Researcher: The site on this putative integrase from Orientia tsutsugamushi is mostly helical and mixes greasy and aromatic side chains with lysines and arginines. How does a 69-residue minibinder cover the nonpolar parts while satisfying the polar ones?

The target sequence is: MDERRKINKERREKREKRLKLKNELTFGQVHVKYTEYSSLYHKSWKIMAQRVKRYLESLYNKKISEITKEDIQKIFDEITARKHYVTANSILKLLSPIFNKAIEWD

The starting binder is: SKELEEELEIEGEAMLVAAQIGAVLGSPEERKELFEEMMNSDFFKTLQKYDPESAKELEDFIRGLFGLN

The two are predicted to dock like this:
Amino acid sequence: MDERRKINKERREKREKRLKLKNELTFGQVHVKYTEYSSLYHKSWKIMAQRVKRYLESLYNKKISEITKEDIQKIFDEITARKHYVTANSILKLLSPIFNKAIEWD
Amino acid sequence: SKELEEELEIEGEAMLVAAQIGAVLGSPEERKELFEEMMNSDFFKTLQKYDPESAKELEDFIRGLFGLN
């Protein structure tokens, strides 16, 4: 009796989680909405924003809830791998509050 | 100088990547706080001194991206 009740609860929870993930938006689905309304007077930064989208490709098909600090750290490591400057990590650290967790960015 | 221009370009790319990530992952309140910290960053202050017109354009672009005033 208790074993059967536990198994049924676990099956329901797994099904509910799978359905939630299936319905969750991806990074790319949300990103497209935010990037469709760029103003013409921002044209130079719009061009640079389009250019740097290549760094976001690894996130594009991930569900929002599945994106990790490690995923984002790899992106900023890629930016600094051009041997230009270490200071890009200071900009990455600005994102720490958004994750709302004990994620260590240093 | 050439080194300053290269640094600002890389930091500008990093800032735009961070802004796009913040726009997707951040709540409206988190985006407002992130915007304020971006405008107070050492990068943005340096950009303001070096190229104030470009800094204003970047500020307006990120403000629009975050859905702020």
């Amino acid at each position: 009796m208790d074993e059967r009740r536990k198994i049924n609860k676990e099956r329901r929870e797994k099904r509910e989680k799978r359905l939630k993930l299936k319905n969750e938006l991806t990074f790319g689905q949300v990103h497209v909405k935010y990037t469709e309304y760029s103003s013409l007077y921002h044209k130079s930064w719009k061009i640079m924003a389009q250019r740097v989208k290549r760094y976001l490709e690894s996130l594009y098909n991930k569900k929002i809830s599945e994106i990790t600090k490690e995923d984002i750290q790899k992106i900023f490591d890629e930016i600094t791998a051009r041997k230009h400057y270490v200071t890009a990590n200071s900009i990455l650290k600005l994102l720490s509050p958004i994750f709302n967790k004990a994620i260590e960015w240093d | 100088s050439k080194e300053l221009e290269e640094e600002l370009e890389i930091e500008g790319e990093a800032m735009l990547v961070a802004a796009q990530i913040g726009a997707v992952l951040g709540s409206p309140e988190e985006r407002k706080e992130l915007f304020e910290e971006m405008m107070n960053s050492d990068f943005f202050k340096t950009l303001q001194k070096y190229d104030p017109e470009s800094a204003k354009e970047l500020e307006d672009f990120i403000r629009g991206l975050f859905g702020l005033n």

Modeller: Substitutions in the binder let us examine that. All the structures and effects here are computed predictions, with nothing measured.

Researcher: What do E6D and E30Q do in the first trial?

Modeller: Predicted binding is essentially unchanged. Binder position 6 only grazes the target as either acid, and Gln30 rests against target Ile98 just as Glu30 does. The starting design remains the current lead.

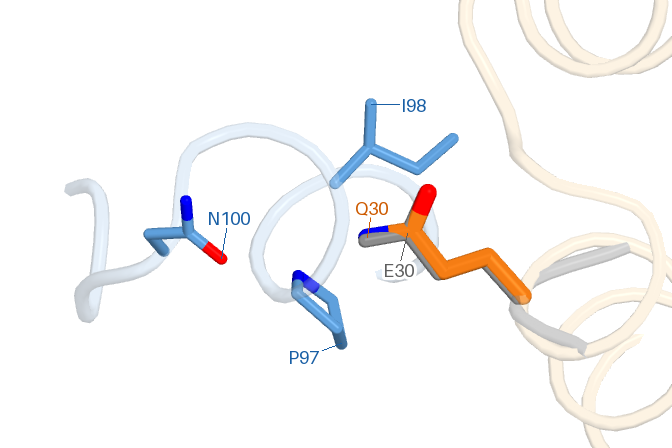
E30Q near target Pro97, Ile98 and Asn100, with the old side chain gray, the new one orange and target residues blue. Each close-up shows one of several predicted models, with close polar atoms joined by dashes; some don't hold up in repeat predictions, and the text doesn't count them.

Researcher: And E6I with A18W?

Modeller: The pair scores level with the current lead and is set aside. Binder Ala18 meets target Leu95, while tryptophan also reaches Ile72, Phe76, Ile79 and Ile98. However, binder Ala14 and Val17 lose target Phe76, so the bulk may just displace existing packing.

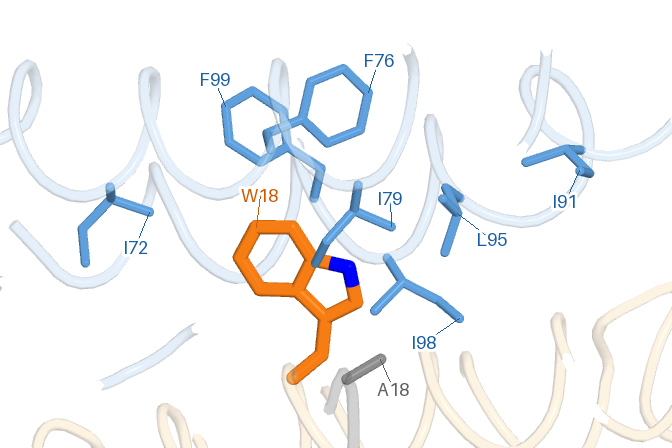
A18W among target Ile72, Phe76, Ile79, Leu95 and Ile98.

Researcher: What about E6V and E11A?

Modeller: The predicted effect is neutral, and neither is kept. Binder Val6 makes no lasting contact. Ala11 stays beside target Thr87 but gives up the glutamate's hydrogen bond to it and its contact with Ile91, which seem dispensable here.

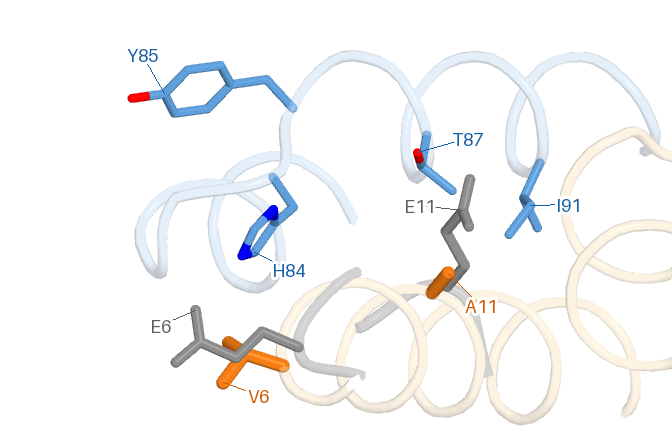
E11A and E6V near target His84, Tyr85, Thr87 and Ile91.

Researcher: How does G26L fare?

Modeller: Predicted binding is improved, and this becomes the current lead. The binder's loop glycine only brushes target Ile98, whereas leucine lies against Pro97, Ile98 and Lys101. It probably buries nonpolar surface that glycine leaves open, including the hydrocarbon stem of the lysine.

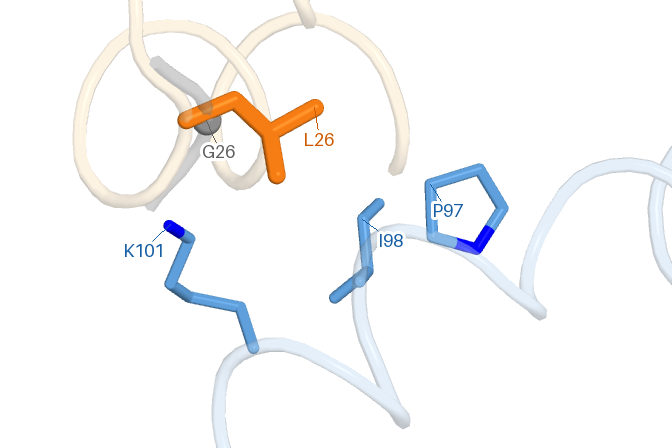
G26L against target Pro97, Ile98 and Lys101.

Researcher: What happens with I21W?

Modeller: It is strongly disfavored by the calculation and is dropped. Binder Ile21 nestles among target Phe27, Leu56, Leu59, Phe76 and Ile98. With tryptophan, the model cannot place the binder reliably, so the new contacts are unknown. The rigid double ring is plausibly too large for this pocket.

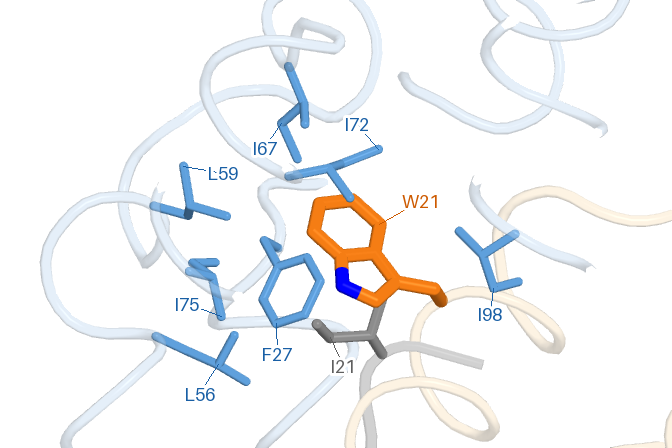
I21W with target Phe27, Leu56, Leu59 and Ile98.

Researcher: And A18V together with V24M?

Modeller: That design scores below the current lead, which stands. Binder position 18 touches target Phe76 either way. Val24 contacts target Phe27, Val30, His31 and Ile64, but methionine retains only Ile64. A flexible chain may fit less snugly than branched valine, though either substitution could be responsible.

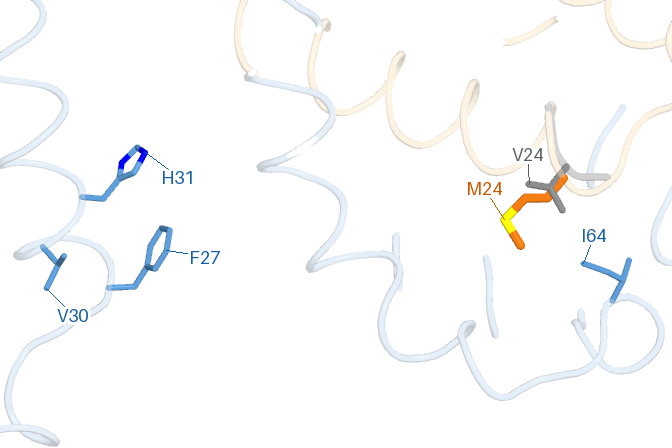
V24M beside target Phe27, Val30, His31 and Ile64.

Researcher: What comes of A14S and L26R?

Modeller: The predicted effect is negative, so both are discarded. Binder Ser14 keeps target Ile91 but loses Phe76, while Arg26 keeps Ile98 but loses Pro97 and Lys101. Each brings a polar group to a greasy patch, and arginine may also repel the lysine. Their effects cannot be separated.

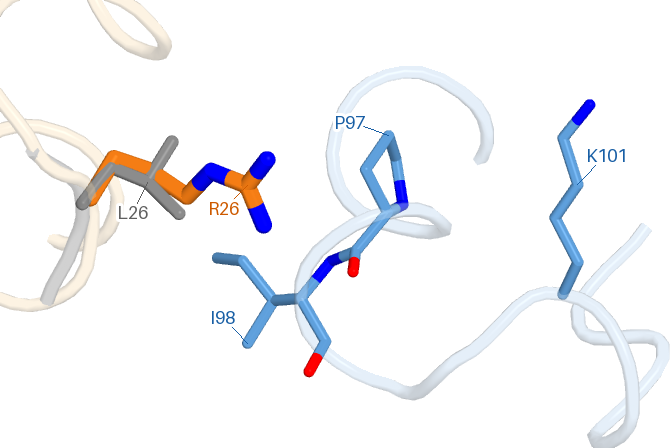
L26R near target Pro97, Ile98 and Lys101.

Researcher: How about I21T with L65F?

Modeller: This variant is less likely to bind, by the model, and is not kept. Binder Phe65 adds target Thr35 and Ser38 to the leucine's Tyr34 contact, but Thr21 retains only Ile98 from the isoleucine's pocket. Leaving that pocket underfilled with a smaller, polar residue is the likelier cost.

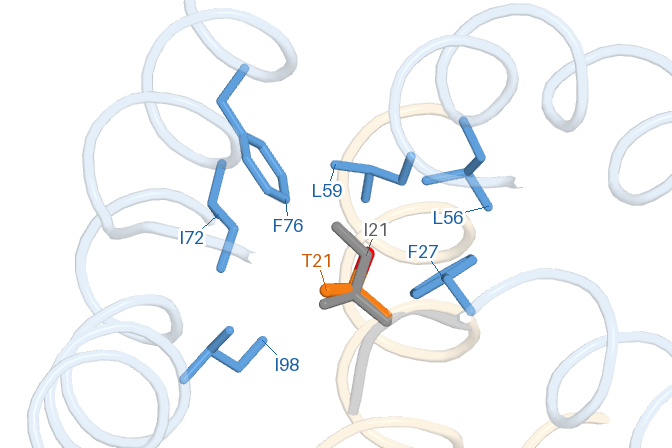
I21T among target Phe27, Leu56, Leu59, Phe76 and Ile98.

Researcher: What do S54T and G64F do?

Modeller: Together they score far above the current lead and replace it. Binder Ser54 hydrogen-bonds to target Trp45, while Thr54 has no consistent partner. Gly64 merely skims target Tyr37 and Ser38, but phenylalanine settles against Ser38 and Trp45. Aromatic packing is a plausible source of the gain, as is replacing glycine in a helix, although neither substitution is tested alone.

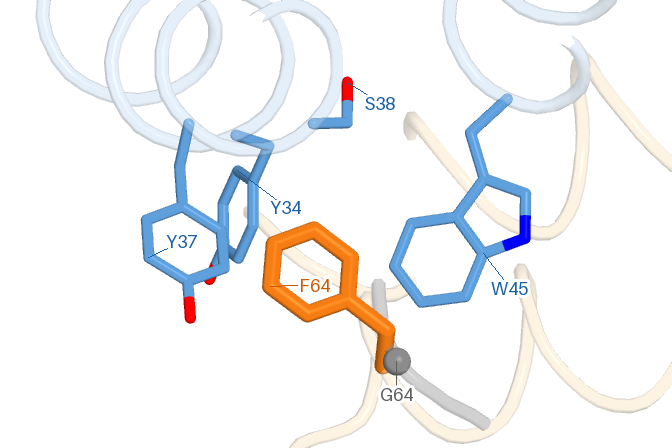
G64F beside target Tyr34, Tyr37, Ser38 and Trp45.

Researcher: And A14F with E53Q?

Modeller: The calculation favors the pair, and both enter the current lead. Binder Ala14 touches target Phe76 and Ile91, and phenylalanine extends that to Thr80 and Leu95. Nearby, binder Glu11 gains a hydrogen bond to target Tyr85. Position 53 stays clear of the interface, so I suspect the ring filling nonpolar space, without being able to exclude the charge change.

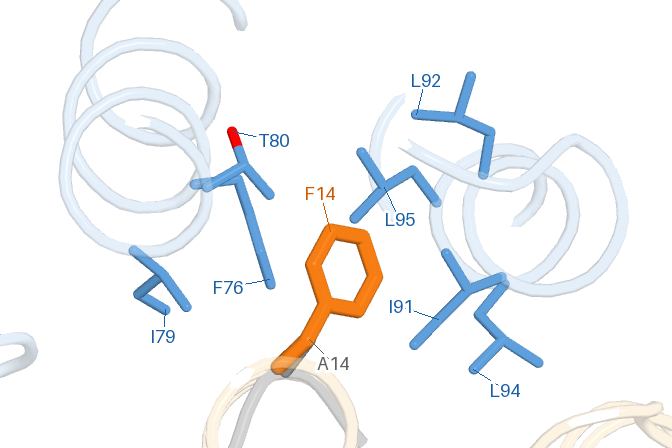
A14F among target Phe76, Thr80, Ile91 and Leu95.

Researcher: What about F14Y and D60I?

Modeller: Predicted binding is reduced, and the current lead stays. Binder Tyr14 hydrogen-bonds to target Thr80 and the Phe76 backbone and touches Ile79, but loses Leu95. Position 60 contacts target Trp45 either way. The new bonds may not repay the cost of burying a hydroxyl, or the loss of the aspartate may matter.

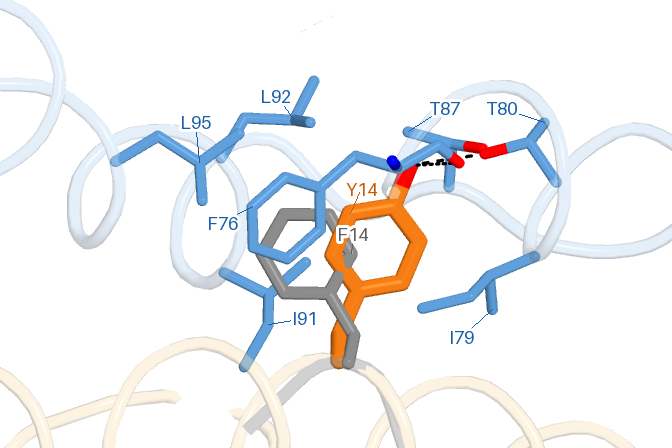
F14Y with target Phe76, Ile79, Thr80, Ile91 and Leu95.

Researcher: How does L26E fare?

Modeller: It scores far below the current lead and is dropped. Binder Glu26 holds on to target Ile98 but loses Pro97 and Lys101, forming no salt bridge with the lysine. Arginine loses the same contacts, which suggests that this spot needs nonpolar cover more than either charge.

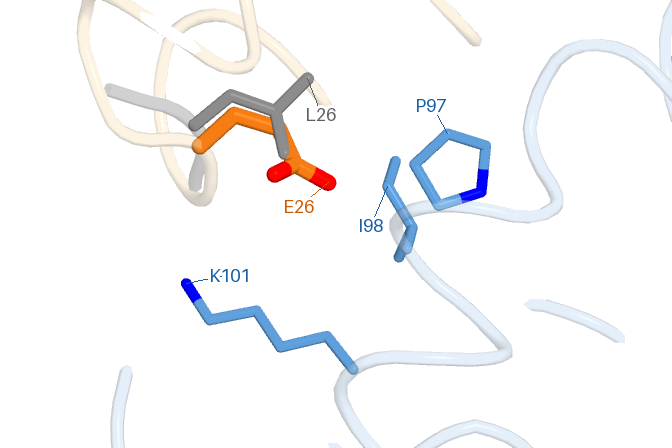
L26E near target Pro97, Ile98 and Lys101.

Researcher: And E6S with V24Y?

Modeller: The pair is disfavored by the calculation and is not carried forward. Binder Glu6 has a salt bridge to target Lys83 in the current lead, which serine forfeits. Tyr24 reaches much further than valine, hydrogen-bonding to the target backbone at Leu25, Phe27, Lys62 and Ile64. Yet binder Ile21 loses target Phe27, and binder Ala23 loses its backbone hydrogen bond to target Tyr34. The ring may unseat its neighbors, though the lost salt bridge could contribute.

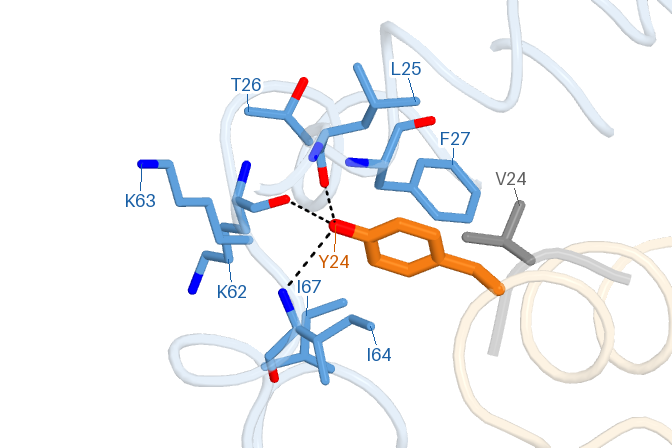
V24Y among target Leu25, Thr26, Phe27, Lys62 and Ile64.

Researcher: What do L16M and F61Y give?

Modeller: Their predicted effect is negative, so neither stays. Binder Met16 adds target Trp45 to the leucine's Met48 and Val52. Tyr61 keeps Trp45 but trades Met48 for Ser38 and His42, and binder Phe64 loses Trp45. The packing around that tryptophan may be disturbed by either substitution.

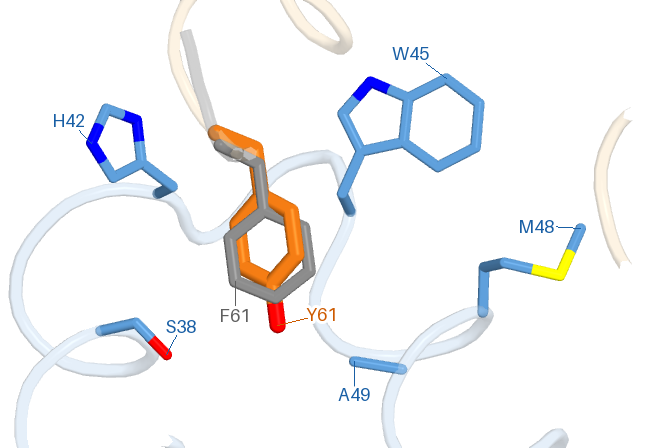
F61Y beside target Ser38, His42, Trp45 and Met48.

Researcher: What about V24A?

Modeller: By the model, it is less likely to bind, and valine is retained. Binder Ala24 keeps target Phe27 but no longer reaches Val30, His31 or Ile64. Since the variants carrying methionine and tyrosine also fall behind, valine's size and shape seem well matched to this spot.

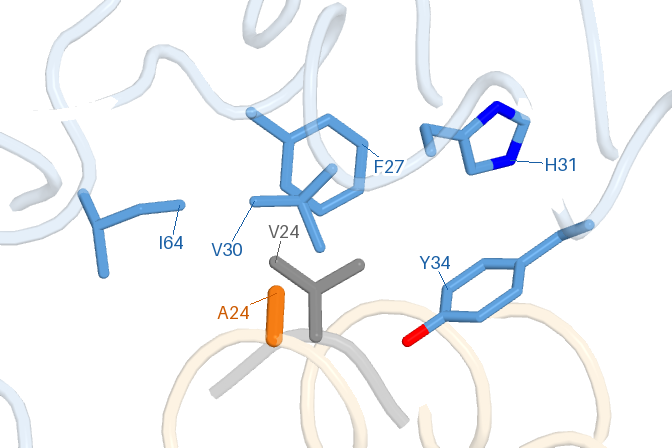
V24A near target Phe27, Val30, His31 and Ile64.

Researcher: And E7Q?

Modeller: Predicted binding is about the same, so the current lead stands. Glutamate and glutamine at binder position 7 both lean on target Tyr85, suggesting that the charge matters little.

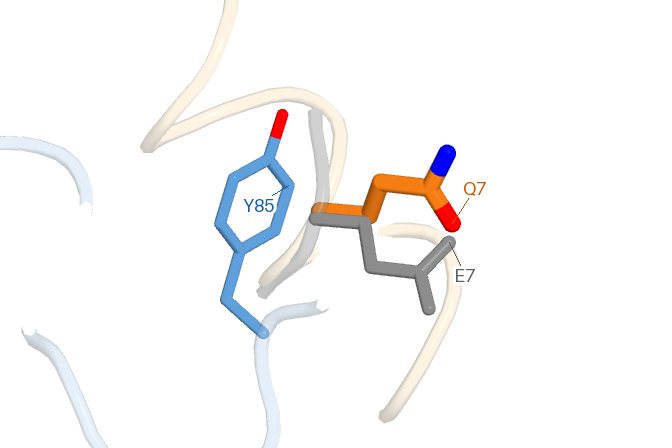
E7Q beside target Tyr85.

Researcher: What does E7F do?

Modeller: It scores below the current lead and is set aside. Binder Phe7 still meets target Tyr85, while binder Ile10 loses target Arg82 and a few contacts appear elsewhere. These shifts offer no clear explanation.

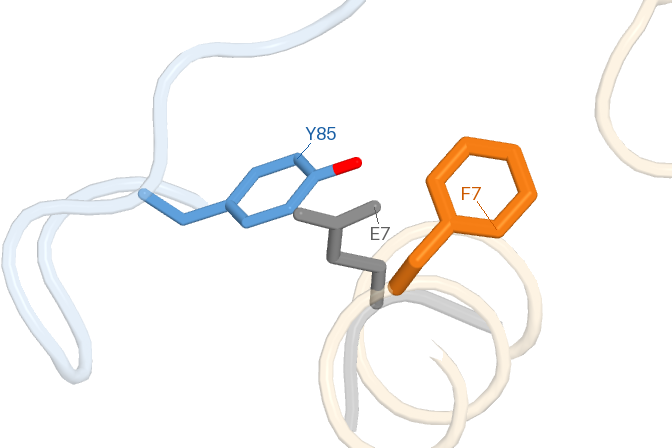
E7F beside target Tyr85.

Researcher: How do F14K and Q20Y fare?

Modeller: Predicted binding is sharply reduced, and both are rejected. Binder Lys14 hydrogen-bonds to target Thr80 but loses Leu95 and brings a charge among Phe76, Ile79 and Ile91. Tyr20 touches target His31, Val52 and Leu56 but lacks the glutamine's hydrogen bond to His31. Burying the charge is probably costly, though the lost bond could matter too.

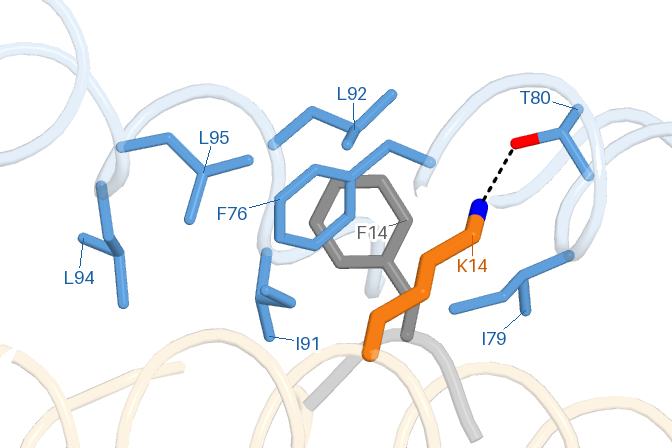
F14K among target Phe76, Ile79, Thr80, Ile91 and Leu95.

Researcher: And L34F with L58Y?

Modeller: The predicted effect is negligible, and the current lead is kept. Binder Phe34 adds target Pro97 to its Leu94 contact, and Tyr58 keeps target Met48 while hydrogen-bonding to Arg51. Binder Leu26 loses target Ile98 and binder Ile10 loses target Ile79, so gains and losses may cancel.

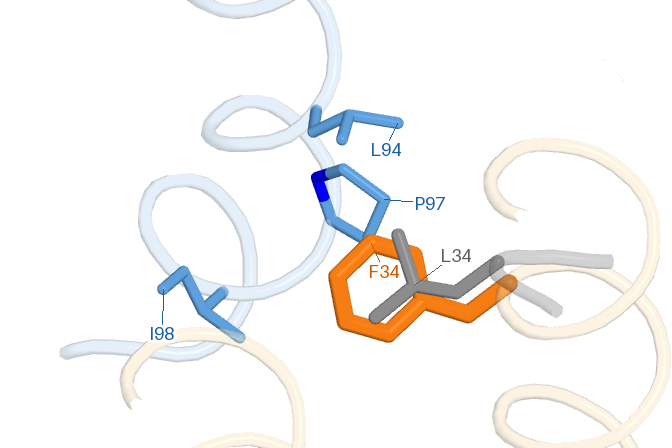
L34F near target Leu94, Pro97 and Ile98.

Researcher: Which design comes out best overall?

Modeller: The one carrying A14F, G26L, E53Q, S54T and G64F. It scores far above the start, and the model is confident in its interface.

Its sequence is: SKELEEELEIEGEFMLVAAQIGAVLLSPEERKELFEEMMNSDFFKTLQKYDPQTAKELEDFIRFLFGLN

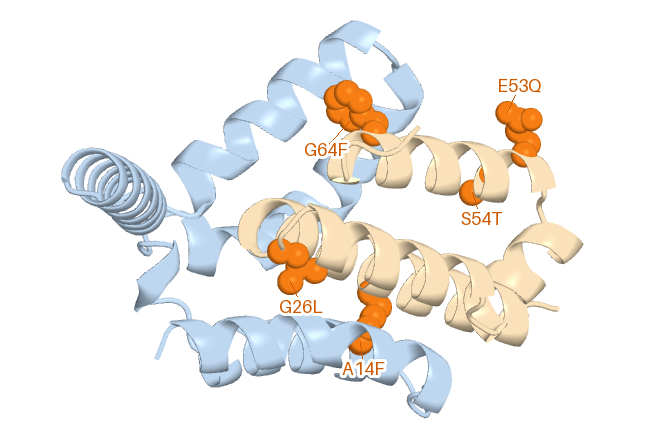
The final complex, with the target pale blue, the binder pale orange and side chains that differ from the start as orange spheres.

Researcher: So what does this target want from a binder?

Modeller: The predictions favor well-fitted nonpolar side chains along the binder's first helix: Phe14 against target Phe76, Ile91 and Leu95, Ile21 in the pocket by target Phe27 and Leu56, and compact Val24 beside target Val30 and Ile64. In the following loop, they favor Leu26 over target Pro97, Ile98 and Lys101. On the binder's fourth helix, Phe61 and Phe64 meet target Trp45. Polar contacts complete the modelled interface, with binder Glu13 pairing with target Arg51 and Arg82, and binder Gln20 bonding to target His31.

The calculation argues against charge at binder position 26, tryptophan at 21, alanine at 24 and phenylalanine at 7. On the weaker evidence of paired substitutions, it also disfavors polar groups at 14 and 21 and larger residues at 24. Extra contacts alone do not improve predicted binding, so the favored side chains are those that cover open nonpolar surface while leaving their neighbors well seated.